The target was a MarR family winged helix-turn-helix transcriptional regulator from Actinomycetes.

Target sequence: MSDEAALDELERSLAAVAQHLAGRATAGDLAERCGFELPPASWALLEHLDDHGPLRVSDIAACHGVDVSSITPRLKRLEQAGLVTRARDRADARSFLISIAPEGARALESVHAARRETLRQALAGTDPAFVAGAATVLRRLSDHLAQESHVAPR

Starting minibinder sequence: SEEEELEEIFEELKDFLADNADGLRSKSKEELEEILKEAEEKLAEYEERIKNSKNKKKAEDILVALKHYIRVLERAIARQ

Co-folded model of the target and the binder:
Amino acid sequence: MSDEAALDELERSLAAVAQHLAGRATAGDLAERCGFELPPASWALLEHLDDHGPLRVSDIAACHGVDVSSITPRLKRLEQAGLVTRARDRADARSFLISIAPEGARALESVHAARRETLRQALAGTDPAFVAGAATVLRRLSDHLAQESHVAPR
Amino acid sequence: SEEEELEEIFEELKDFLADNADGLRSKSKEELEEILKEAEEKLAEYEERIKNSKNKKKAEDILVALKHYIRVLERAIARQ
């Protein structure tokens, strides 16, 4: 298979998977899986922290290309649900650091476990080397797209 | 007291998490490996310090948070 044919197939496959996932990704479905009623934007913020570790509110806003005022309501929803904690930044006492609380960790683990089981079933019989290769490719793509999605250069 | 011990451990954990709050994506693999080593040492230490705690929920919360952070670090290292 040529490099161009492989890229065409990858693009079409990603589009198909994304379309199917969008049909299943609802606030109600997330609540059922994790036991919490969260708006999609608040859940996305929780997953962002899962990917990046603890972050300042200003860094979250910058990564998403929005003002801090757009992040505050999402964060407040997560705090009210007990899924994140806020601590003062030791380097700057006027800044706050956001990290995942124990209940947030449990919620994420529950969702991740369900996703892994779905993958295990869907990929049964697939050579593990191909699965590992796909994971590498998807990780590189995800990192590239995150860079292009409004993250200022350091 | 036992409750004071758990509260002290929780504060130590929060301080540890705060030390690395400029984001893990900006750190080198070597930096991440050092943080991971420290996190694993803290896990072993906390497991011993809370081993006989009667407040099972709070003790478990401490371990859940730290184990989750270790997984975040492992994923960050693998991304390198």

All structures and changes in binding described here came from computation, and none was measured.

Round 1 introduced K14Q/D15W/E60D into the binder and was predicted to be neutral. On helix 1, Trp15 lay against target Arg90, which Asp15 had only grazed, while Gln14 brushed target Thr85 and Ser99. On helix 3, Asp60 turned a marginal contact with target Arg106 into a salt bridge. These additions brought no clear benefit, so the starting design remained the parent sequence.

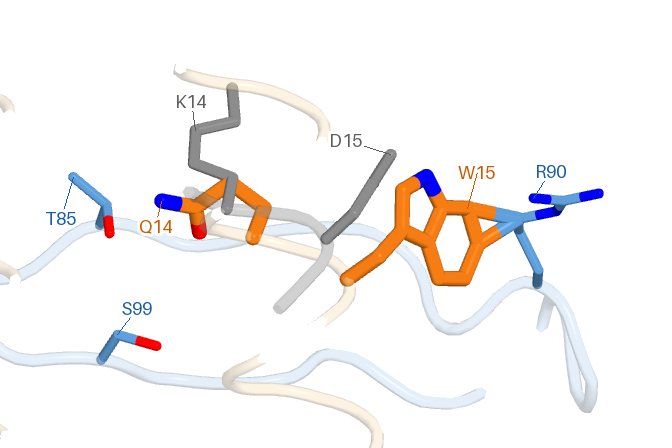
D15W and K14Q near target Thr85, Arg90 and Ser99, with old side chains in gray, new ones in orange and target residues in blue. Only one of the repeated predictions is pictured each time, with dashes for its possible hydrogen bonds; the text goes by what most predictions agree on, which may be fewer bonds.

With D15W/L24W in round 2, computed binding went down. Trp15 again rested on target Arg90. In the binder's loop, Trp24 covered target His52, Gly53 and Pro54, but the backbone hydrogen bond between Leu24 and target His52 disappeared. That loss may have outweighed the extra surface, and the pair was dropped.

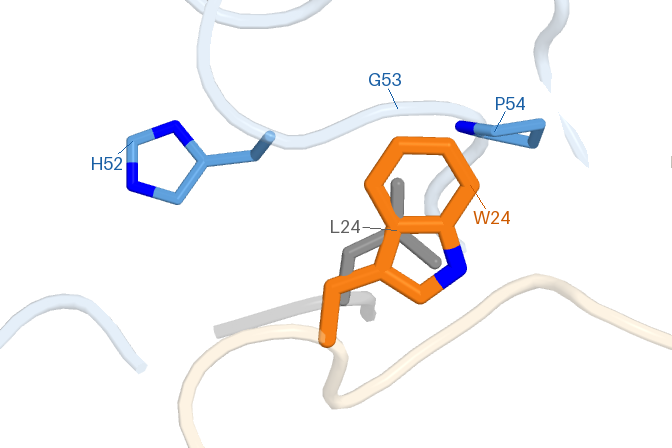
L24W beside target His52, Gly53 and Pro54.

The round 3 variant, L17I/R25P/V64D, was predicted to bind more weakly, and it adopted a different pose. Ile17 still met target Pro54, but Pro25 lost the arginine's contact with target His52, and Asp64 lost the valine's contacts with target Pro102 and Arg106. Either a constrained loop or a charge at a packing position could have been responsible.

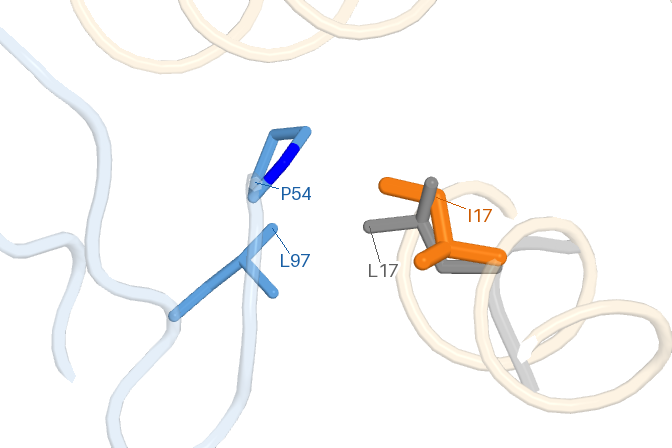
L17I with target Pro54 and Leu97, the old binder superposed on the new pose.

In round 4, V64Q/R75H/R79D was predicted to be strongly deleterious, and the binder could not be placed reliably. In the parent sequence, Val64 had packed against target Pro102 and Arg106, while Arg75 and Arg79 had paired with target Asp50 and Asp143, respectively. Removing both positive charges and adding an acid plausibly suited those aspartates poorly, although V64Q may have contributed.

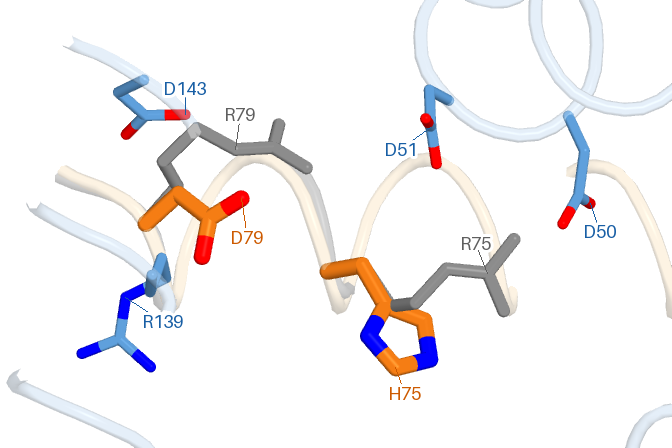
R79D and R75H overlaid on the parent pose, with target Asp50, Asp51, Arg139 and Asp143.

Round 5 tested Y46F/V72S, which was computed to be unfavorable. Binder position 46, on helix 2, had no lasting target contact with either ring. Ser72 hydrogen-bonded to the backbone of target Asp50, which Val72 had scarcely reached, and binder His68 picked up target Leu108. These gains did not explain the decline.

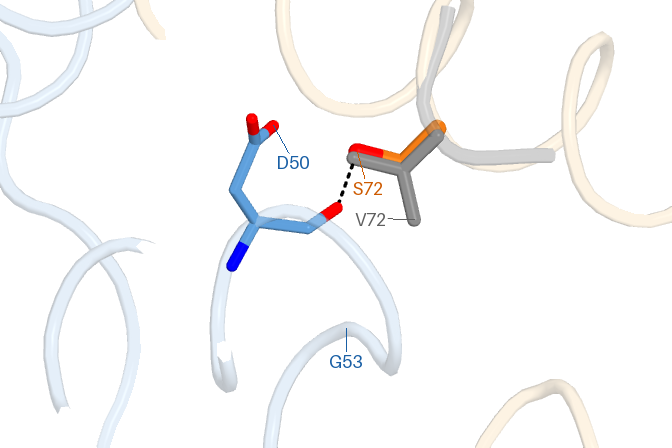
V72S next to target Asp50 and Gly53.

After L17N/D61L in round 6, predicted binding was much weaker, with no trustworthy model of the complex. Leu17 had offered a nonpolar surface to target Pro54, and Asp61 had rested on target Pro102 while pairing with target Arg106. The variant gave up both the hydrophobic side chain and the charge, so their costs could not be separated.

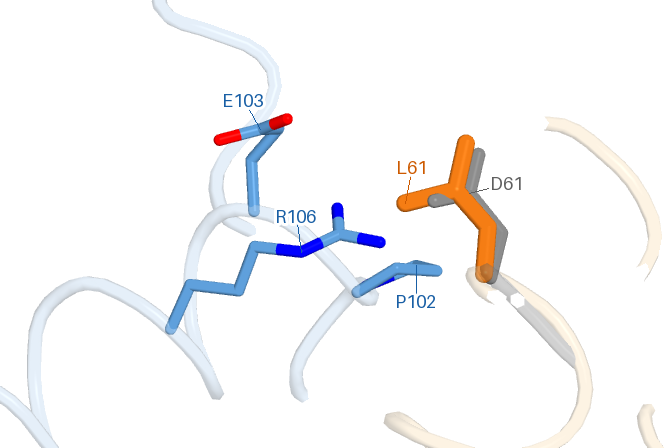
D61L overlaid on the parent pose, with target Pro102, Glu103 and Arg106.

Round 7 made R25W/E60Q/R71K, and computed binding fell. Previously, Arg25 had leaned on target His52, Glu60 had skimmed target Arg106, and Arg71 had formed a salt bridge with target Glu109. The variant's placement was too uncertain to show which change mattered.

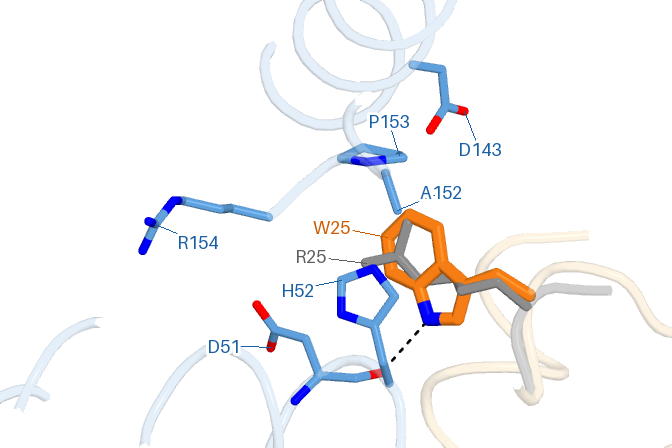
R25W with target Asp51, His52, Asp143, Ala152, Pro153 and Arg154.

A18M/A78W, in round 8, left predicted binding essentially unchanged. Both larger side chains made firmer contact than the alanines had, Met18 with target Ala87 and Leu97 and Trp78 with target Arg139, while binder Leu24 came away from target Gly53. Extra packing there apparently offered little net gain, and the starting design was still the parent sequence.

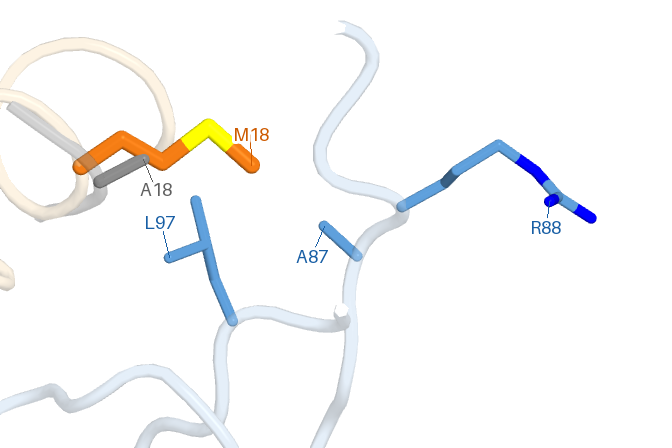
A18M near target Ala87, Arg88 and Leu97.

Round 9 combined L24W/R25W/V72S and was predicted to be beneficial. Trp24 spread over target Asp51, His52 and Gly53, this time keeping the backbone hydrogen bond to His52. Trp25 reached beyond that histidine to target Leu55 and Cys63, a nonpolar patch suited to an indole ring, and Ser72 hydrogen-bonded to target Asp50. Along helix 3, Arg79 gained a salt bridge with target Asp51 and His68 exchanged target Ile100 for Leu108, while Val64 left target Pro102 and Arg75 lost its bond to the target Asp50 backbone.

Each substitution had appeared in an unfavorable round with other partners, which suggested that their effects depended on context. All three entered the parent sequence.

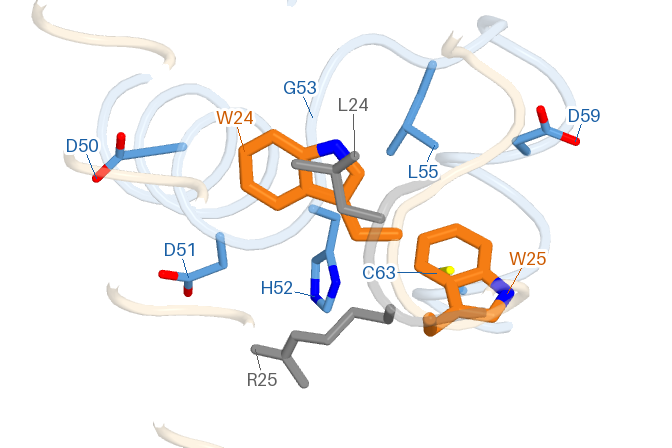
L24W and R25W among target Asp50, Asp51, His52, Gly53, Leu55, Asp59 and Cys63.

In round 10, V64I/A65G/A76Q sent computed binding sharply down. Ile64 only grazed target Arg106, where valine had packed, and Gly65 lost the alanine's contact with target Pro102. Gln76 stayed at the fringe of target Asp51. Binder His68 regained target Ile100, but Ser72 no longer packed against target Asp50. Looser packing, perhaps with glycine destabilizing helix 3, was a plausible cause.

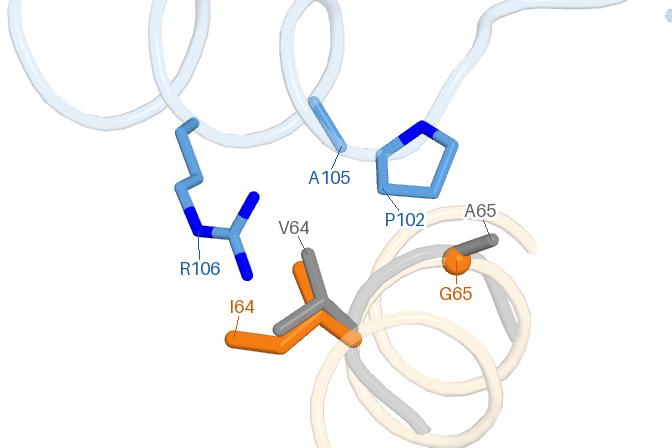
V64I and A65G facing target Pro102, Ala105 and Arg106.

W24Y/S72E/R79H was computed to be highly unfavorable in round 11, and no dependable pose emerged. The substitutions replaced the indole lying across target Asp51 to Gly53, the hydroxyl bonded to target Asp50, and the arginine paired with target Asp51. Glu72 may also have been repelled by those two aspartates.

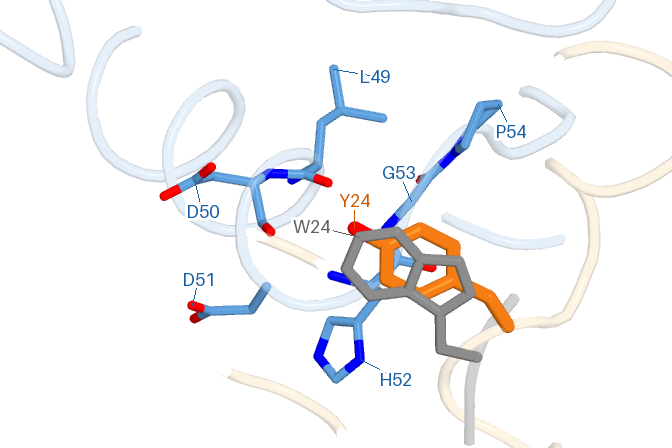
W24Y overlaid on the parent pose, with target Leu49 through Pro54.

The round 12 variant, E8K/D15W/E60D, was predicted to bind more tightly. Lys8, like Glu8, made no persistent target contact. Trp15 replaced aspartate against target Arg90, offering it a broad aromatic face, and Asp60 formed the salt bridge to target Arg106 that Glu60 had lacked. Binder Ala21 also settled onto target Pro54. Because D15W/E60D had been part of neutral round 1, the gain may have depended on the remodelled loop or on the differing third substitution. This variant became the parent sequence.

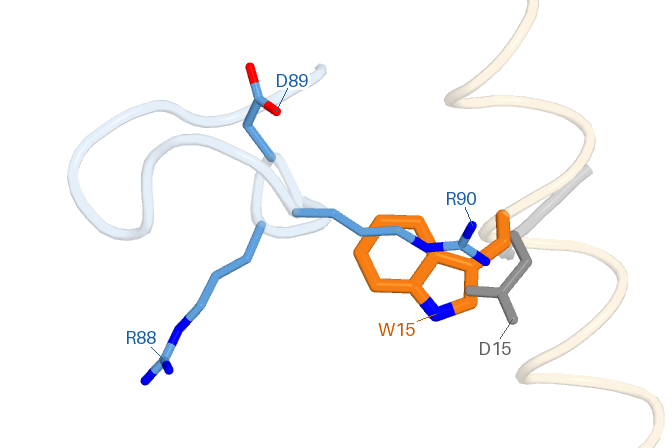
D15W alongside target Arg88, Asp89 and Arg90.

Round 13 brought D61Y/V64Y, and predicted binding was far weaker. Asp61 had touched target Pro102 and paired with target Arg106, despite the nearby negative charge of target Glu103, and Val64 had packed against the same arginine. The variant had no well-defined pose, but two bulky rings probably crowded this surface, besides removing the salt bridge.

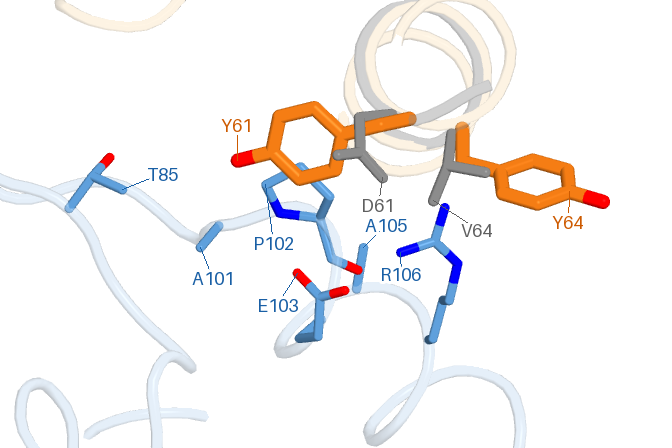
D61Y and V64Y overlaid on the parent pose, near target Pro102, Glu103, Ala105 and Arg106.

G23Q/V64L was predicted to be deleterious in round 14. Where Gly23 had hardly engaged, Gln23 packed against target Leu55, Arg56 and Leu97 and hydrogen-bonded to target Asp59 and the Arg56 backbone. However, the binder shifted: Leu64 met target Glu109 instead of Arg106, and helix 1 moved onto target Pro102. Binder Trp15, Ala21 and Asp22 lost their interactions with target Arg90, Leu97 and Arg56, respectively, which seemingly cost more than the new contacts returned.

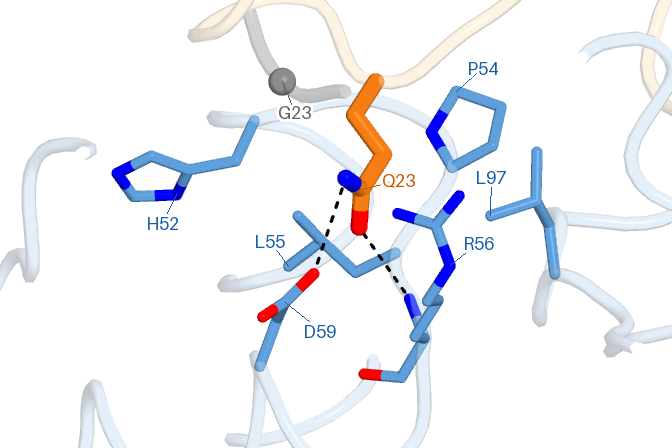
G23Q with target His52, Pro54, Leu55, Arg56, Asp59 and Leu97.

With D22P/D60N in round 15, computed binding dropped steeply. Asp22 and Asp60 had formed salt bridges with target Arg56 and Arg106, respectively, and their uncharged replacements made only glancing contact. Binder Lys57 also lost its pairing with target Glu103, although Asp19 gained contact with target Arg90. The result pointed to the value of acids opposite these arginines, but proline may also have distorted the loop.

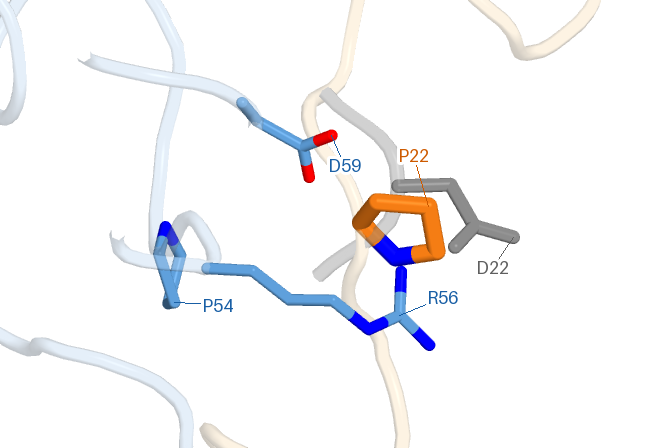
D22P near target Pro54, Arg56 and Asp59.

Round 16 introduced F10W/K14Q, and computed binding went up. Trp10 reached target Pro102, whereas Phe10 had made no consistent contact. Gln14 gave up the lysine's packing against target Ala87 and only brushed that strand and target Ser99. The new indole contact seemed the likelier source of the gain, though neither substitution was tested alone. Both were carried into the parent sequence.

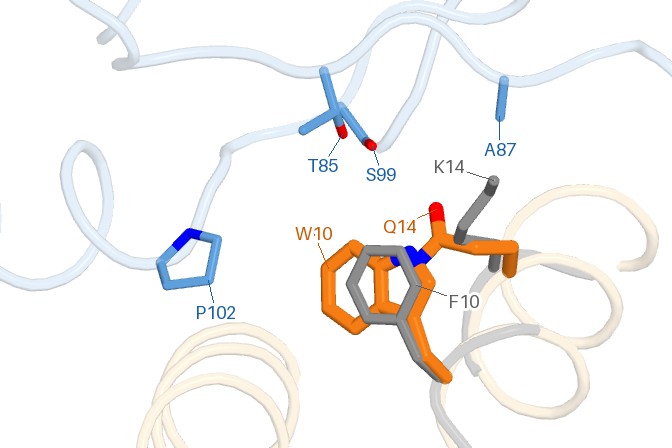
K14Q and F10W with target Thr85, Ala87, Ser99 and Pro102.

In round 17, L17F/R75K was predicted to be neutral. Phe17 packed against target Pro54 as leucine had, and Lys75 preserved the salt bridge to target Asp50. Binder Ala21 gained a hydrogen bond to target Arg56, Trp24 traded target Asp51 for Pro54, and Ser72 switched its hydrogen bond to the target Asp50 backbone. These adjustments appeared to balance, and the parent sequence was retained.

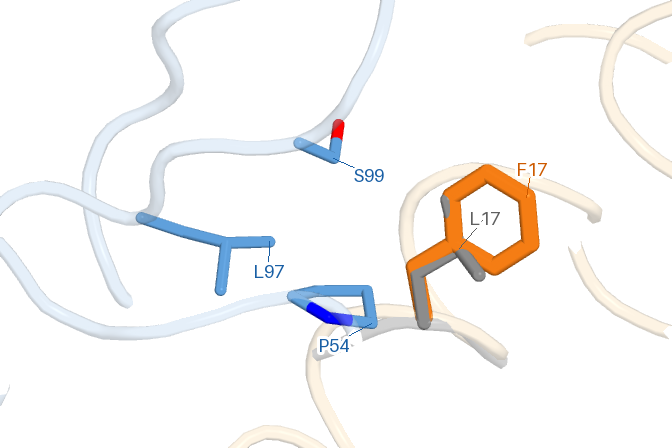
L17F beside target Pro54, Leu97 and Ser99.

Round 18 tested L17F/Y46F/R75K, and computed binding stayed about level. Phe17 again lay on target Pro54, and binder position 46 still had no regular target partner. Here Lys75 lost the salt bridge to target Asp50 without an evident penalty, suggesting that it was dispensable in this background. The substitutions were not kept.

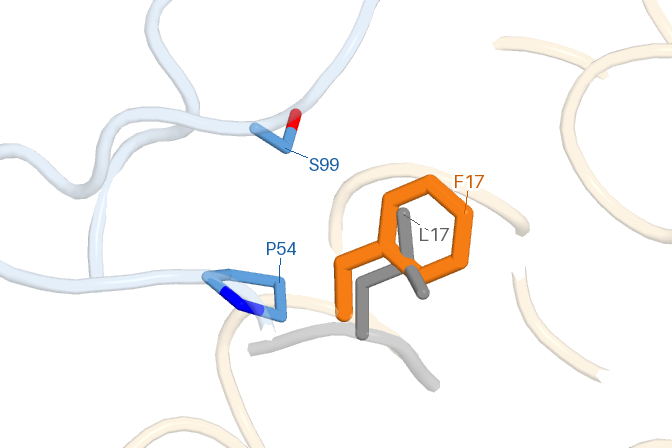
L17F with target Pro54 and Ser99.

The best design was the round 16 variant, which carried E8K/F10W/K14Q/D15W/L24W/R25W/E60D/V72S. It was predicted to bind far more tightly than the starting design, with a confidently modelled interface.

Final sequence: SEEEELEKIWEELQWFLADNADGWWSKSKEELEEILKEAEEKLAEYEERIKNSKNKKKADDILVALKHYIRSLERAIARQ

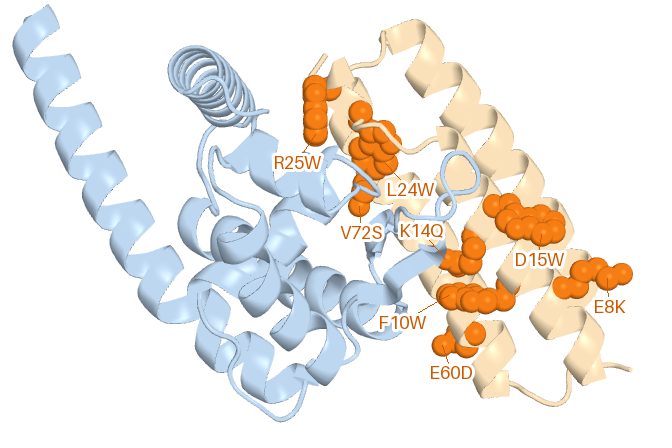
The whole final complex, with the target in pale blue, the binder in pale orange and side chains that differ from the start as orange spheres.

Overall, the predictions favored a binder with broad aromatic side chains on helix 1 and the following loop: Trp10 on target Pro102, Trp15 on target Arg90, and Trp24 and Trp25 around target His52, with the backbone hydrogen bond at binder position 24 intact. Target Pro54 was covered by binder Ala21, Tyr69 and a nonpolar residue at position 17, where leucine and phenylalanine appeared similarly suitable.

The favored designs also matched the target's charges. Binder Asp19 faced target Arg90, Asp22 faced target Arg56, and Asp60 and Asp61 shared target Arg106. On the binder's helix 3, Arg71, Arg75 and Arg79 paired with target Glu109, Asp50 and Asp51, respectively, while His68 and the small Ser72 hydrogen-bonded to target Asp50.

The predictions disfavored variants that removed the acids at binder positions 22, 60 or 61, put an acid at 72 or 79, or introduced proline into the loop or glycine into helix 3. Every variant that replaced binder Val64 was also computed to bind more weakly. Since substitutions always came in groups, these preferences described combinations more securely than any single side chain.